Mutations in a minibinder designed against ribosome maturation factor RimM

Target, RimM from Ignavibacteriota: MNEYILIAEITSAGKDGYVKIQAKAGFDKLFNKISEVYLDFWNQKKLFEIEDVSAGKISLYVKFKRFEDQRDISLLIGRNIFLLSEQLEELNREAELLPDIVGYKVYQKGLLSGSVVDVFQAPANDVIVFIDNNGKEILLPYVLSIFEKIDLENKILILNPEYGVGIDED

Starting binder, 72 residues: MSEEVREIIERVEDVAEKYEENPEAVSPLDIEVLFLLAGTYVEMSEEGKERYADRLRRNLEDILSRLEEKLA

The site comprised target strands containing Phe120 and Lys136 to Pro141, a helical patch at Ser145 and Ile146, and loops including the stretch from Glu162 to Asp168. The binder faced it mainly with helices 2 and 3. All structures and effects described here came from computational prediction and assessment of the interface, not from measurement. Each mutant was built on and compared with the template, the best design up to that point, beginning with the starting binder.

1. D62F replaced Asp62 in binder helix 3, which formed a salt bridge with target Lys136. Carrying D62F, the binder was predicted to bind better, and it became the template. Phe62 lay against target Gly166 and Asp168, and binder Arg66 no longer sat near the like charge of Lys136. Covering the loop with an aromatic ring may have been worth more than the salt bridge.

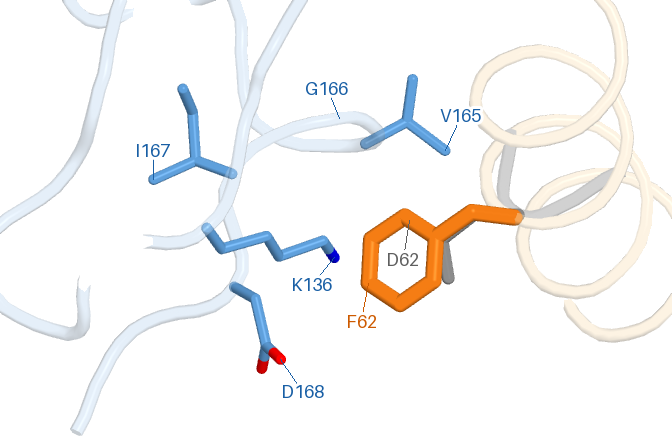
D62F near target Lys136, Gly166 and Asp168, with the old binder overlaid on the new pose, the old side chain gray, the new one orange and target residues blue. Here and below, any dashes link polar atoms that lie close in one sampled model; a bond that most other predictions lack is treated as absent in the text.

2. N59I altered Asn59 in helix 3, which touched target Ile138 and Leu139 and hydrogen-bonded to the Leu139 backbone. The mutant looked like a large step backward in predicted binding. Ile59 retained only nonpolar contact with Leu139. The target strand probably needed a polar partner for its backbone, a role isoleucine's side chain cannot fill.

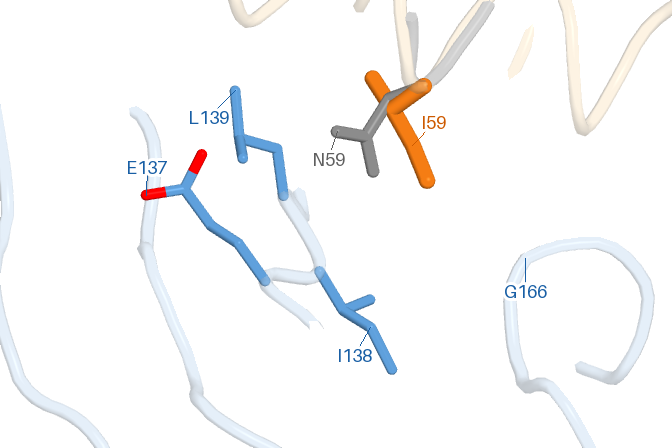
N59I beside target Glu137, Ile138 and Leu139.

3. I63W enlarged Ile63 in helix 3, which rested on target Val165. In the model, I63W seemed to hurt binding severely. Trp63 also reached target Tyr163, but binder Arg66 lost its hydrogen bonds to the Val165 and Ile167 backbone and paired with target Glu169 instead. The bulky indole likely disrupted the fit of the neighbouring arginine against the loop.

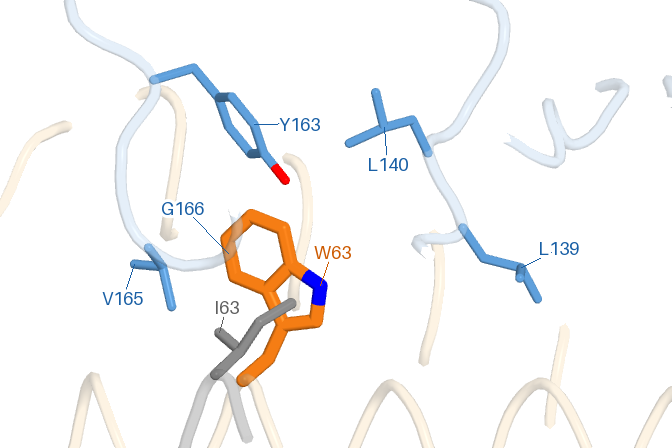
I63W with target Leu139, Tyr163 and Val165.

4. R66E reversed the charge of Arg66 in helix 3, which contacted target Val165 and hydrogen-bonded to the backbone there and at Ile167. With R66E, the binder was impaired in predicted binding. Glu66 still touched Val165 and bonded to the Gly166 backbone, but binder Asp30 lost its bond to Val165. Arginine, able to donate several hydrogen bonds, apparently suited this loop better than a carboxylate did.

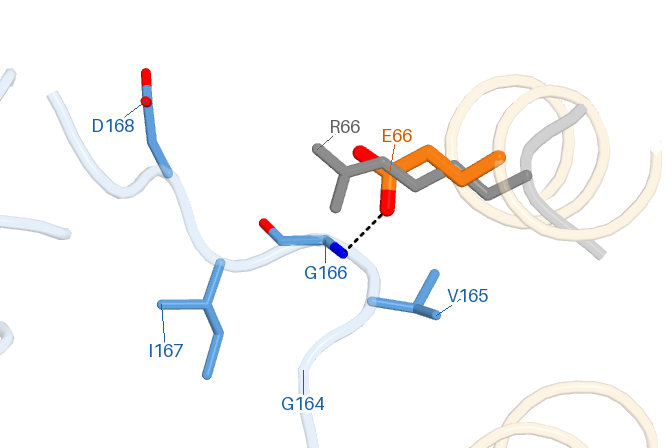
R66E along the target loop from Gly164 to Asp168.

5. D30F replaced Asp30 in helix 2, which lay on target Val165 and hydrogen-bonded to the backbone of Gly164 and Val165. Computed binding suffered a major setback. Phe30 met Tyr163 and Val165 without those bonds, and the binder shifted on the target. The small carboxylate had probably fixed the pose by accepting hydrogen bonds from the loop's amides.

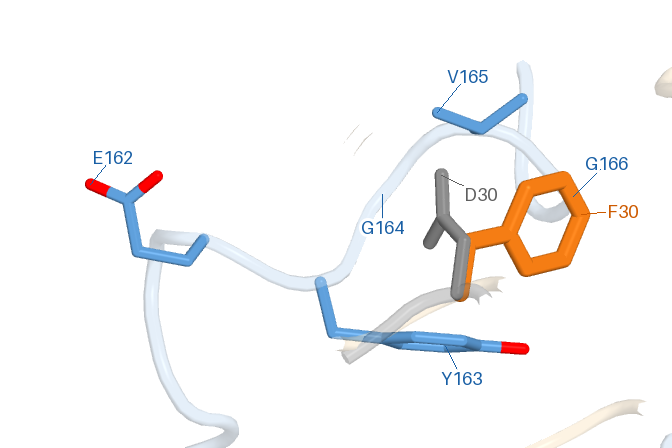
D30F beside target Tyr163, Gly164 and Val165.

6. E32H changed Glu32 in helix 2, which touched target Leu88 and hydrogen-bonded to Asn92 and Ser145. The mutation seemed neutral for predicted binding, and the template was kept. His32 preserved the Leu88 and Asn92 interactions but not the bond to Ser145, suggesting that neither that bond nor the negative charge was essential.

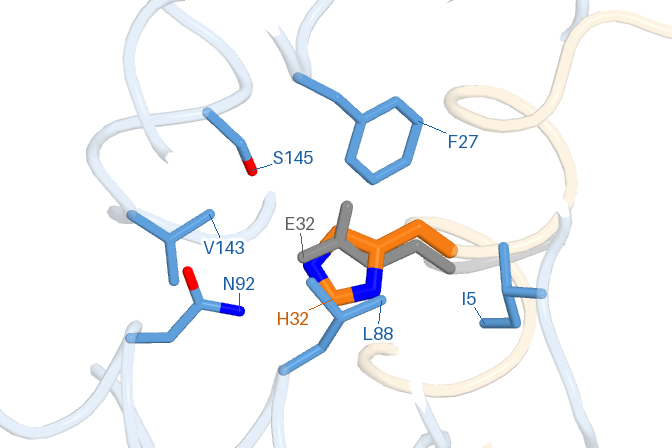
E32H near target Leu88, Asn92 and Ser145.

7. V33L lengthened Val33 in helix 2, which sat against target Pro141 and Tyr163. Bearing V33L, the binder was expected to bind far more weakly. Leu33 added contact with target Leu140, while binder Leu29 lost touch with target Ser145. The space may have been too tight for a longer side chain.

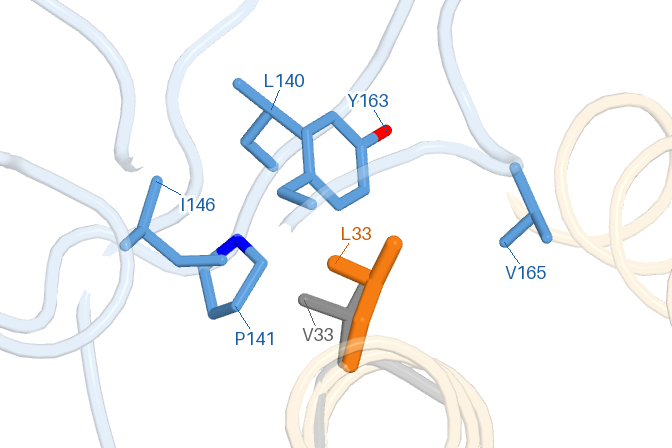
V33L among target Leu140, Pro141 and Tyr163.

8. V33I substituted the same valine, next to target Pro141 and Tyr163, while keeping its beta branch. This mutant looked like a step backward in the prediction, though a smaller one than V33L. Ile33 additionally reached target Leu140 and Ile146, but binder Asp30 lost its bond to the Val165 backbone. Both results suggested that extra volume here disturbed neighbouring interactions.

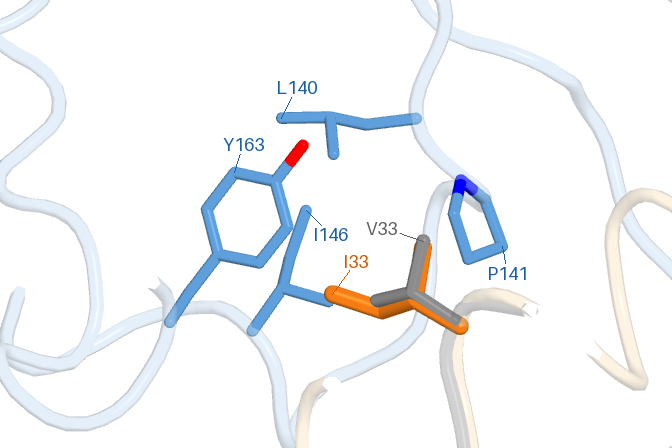
V33I with target Leu140, Pro141, Ile146 and Tyr163, the old binder overlaid on the new pose.

9. L37I exchanged Leu37 in helix 2, which lay on target Leu139 and Pro141, for its isomer. It appeared to damage modelled binding greatly. Ile37 kept both partners and added Leu140, while peripheral contacts with target Lys24 and Leu88 disappeared. The local contacts did not explain the loss, although beta branching is generally less favorable in a helix.

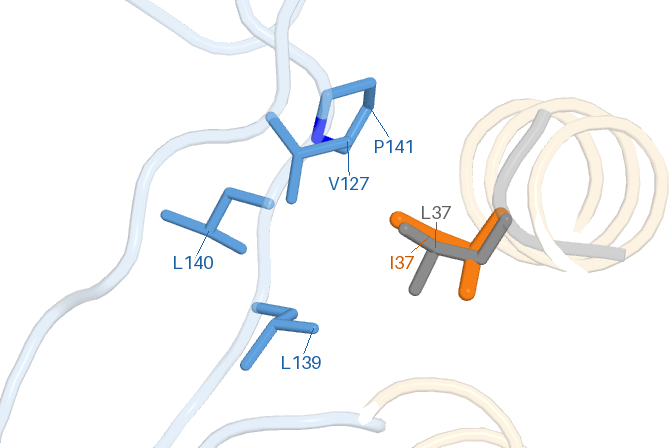
L37I against target Leu139, Leu140 and Pro141.

10. L36I made the same exchange at Leu36 in helix 2, which spanned target Pro141 and Val143. Relative to the template, predicted binding was weaker. Ile36 touched only Pro141, so branching closer to the backbone presumably cost it the reach needed for Val143.

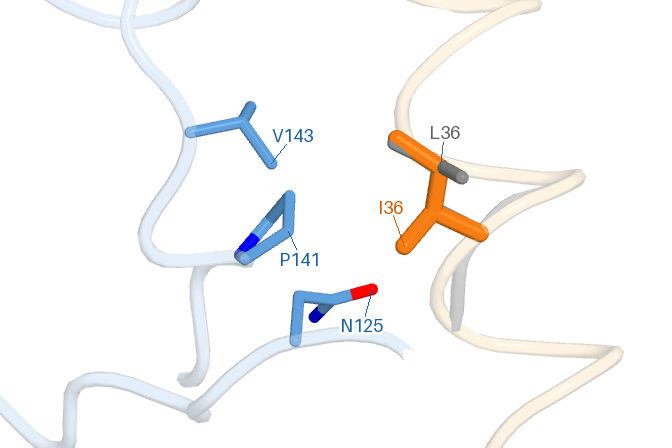
L36I near target Pro141 and Val143, with the old binder overlaid on the new pose.

11. D30M returned to Asp30, the hydrogen-bond partner of the target Gly164 and Val165 backbone. The mutant looked much worse in computed binding. Met30 lay against target Tyr163, Gly164 and Ile167, the pose moved, and binder Ser27 lost its bond to the target Glu162 backbone. As with phenylalanine, nonpolar contact apparently could not replace the aspartate's hydrogen bonds.

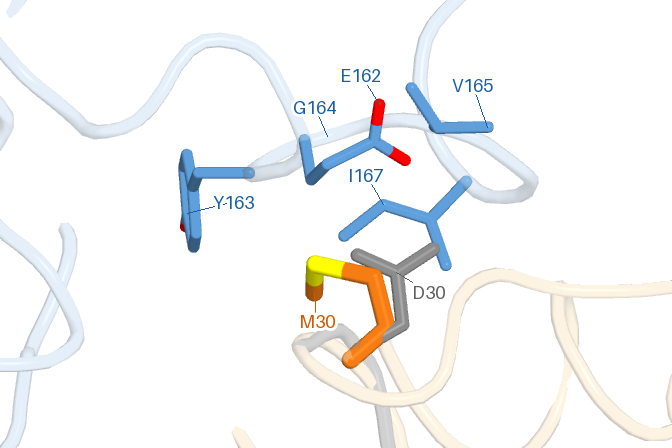
D30M with target Tyr163, Gly164 and Ile167, the old binder overlaid on the new pose.

12. L67M replaced Leu67 in helix 3, which contacted target Val165. The mutation seemed to make little difference to predicted binding and was not retained. Met67 covered the same valine, suggesting that either nonpolar side chain was adequate.

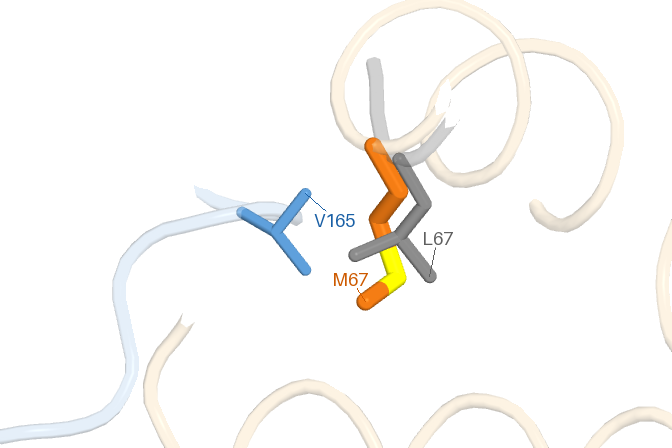
L67M next to target Val165.

13. M44Q put an amide in place of Met44 in helix 2, which leaned on target Phe120 and Ala122. With M44Q, the binder was strongly impaired in modelled binding. Gln44 only grazed Ala122 and Pro123 and left Phe120. A polar group was probably a poor match for this hydrophobic patch.

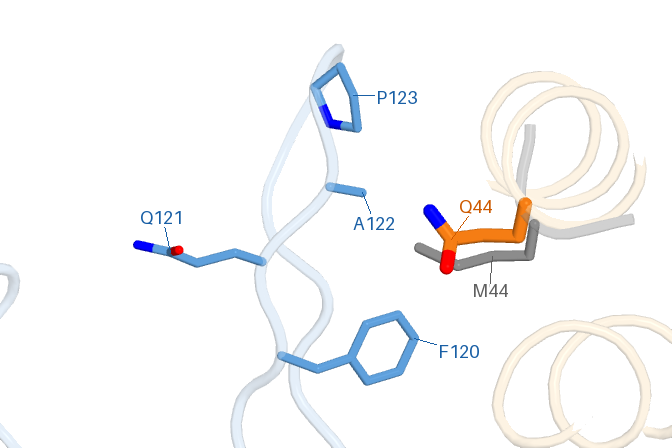
M44Q near target Phe120, Ala122 and Pro123.

14. Y52N shortened Tyr52 in helix 3, which lay against target Phe120. The mutant looked like an improvement in predicted binding and became the template. Asn52 still touched Phe120. Binder Arg55 gained a salt bridge with target Asp118 and contact with Val129, and binder Asn59 added a bond to the target Glu137 backbone. Removing the ring may have let helix 3 settle against the strands, outweighing the contacts lost between binder Leu37 and target Leu139 and between binder Met44 and target Phe120.

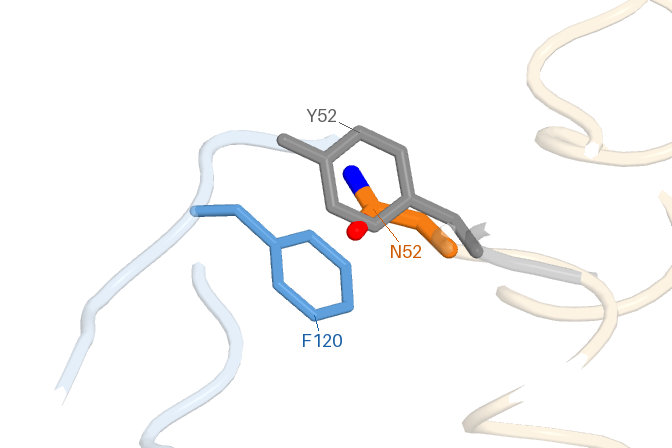
Y52N beside target Phe120.

15. M44L changed Met44 in helix 2, which in the new template touched only target Ala122. It seemed to leave expected binding about the same and was not adopted. Leu44 contacted target Phe120 instead. Together with M44Q, this suggested that nonpolar character mattered more here than exact shape.

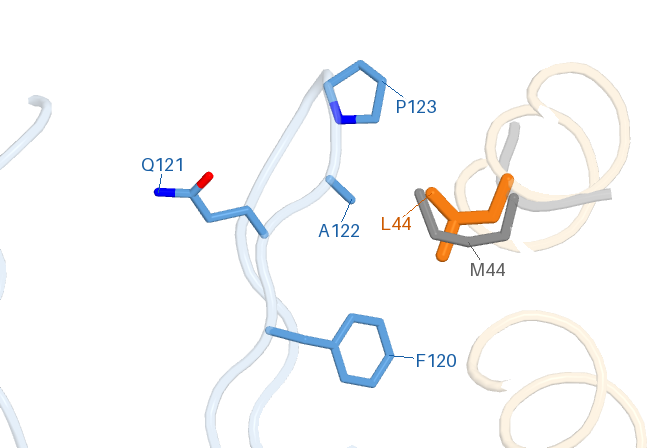
M44L near target Phe120 and Ala122.

The best design overall combined D62F and Y52N and was predicted, with a confidently modelled interface, to bind better than the starting binder.

Final binder: MSEEVREIIERVEDVAEKYEENPEAVSPLDIEVLFLLAGTYVEMSEEGKERNADRLRRNLEFILSRLEEKLA

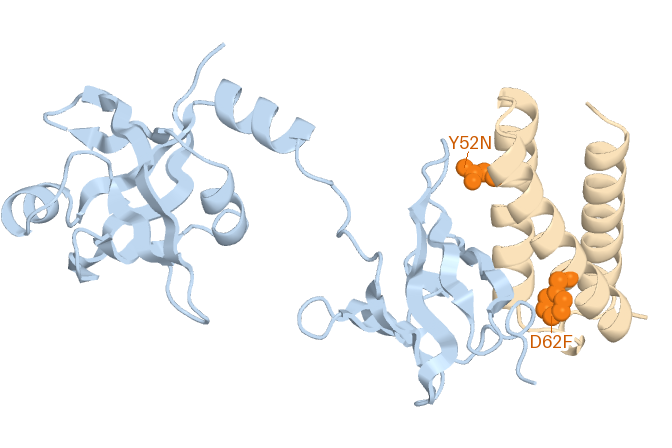
The final complex, with the target pale blue, the binder pale orange and the side chains that differ from the start shown as orange spheres.

The predictions favored a binder that paired the target's backbone with polar side chains: Asp30 and Arg66 at the loop from Gly164 to Ile167, and Asn59 at the strand bearing Glu137 and Leu139. Around target Pro141, they favored closely fitted aliphatic residues, namely Val33, Leu36 and Leu37, with Ile63 on target Val165. They also preferred an aromatic ring at binder position 62, over target Gly166, and the smaller asparagine at 52, which accompanied salt bridges from binder Arg55 to target Asp118 and Glu137. Binder positions 44 and 67 accepted either methionine or leucine, and 32 tolerated histidine. The changes to avoid, according to the models, were nonpolar residues at 30 or 59, charge reversal at 66, added bulk at 33 or 63, isoleucine at 36 or 37, and polar glutamine at 44.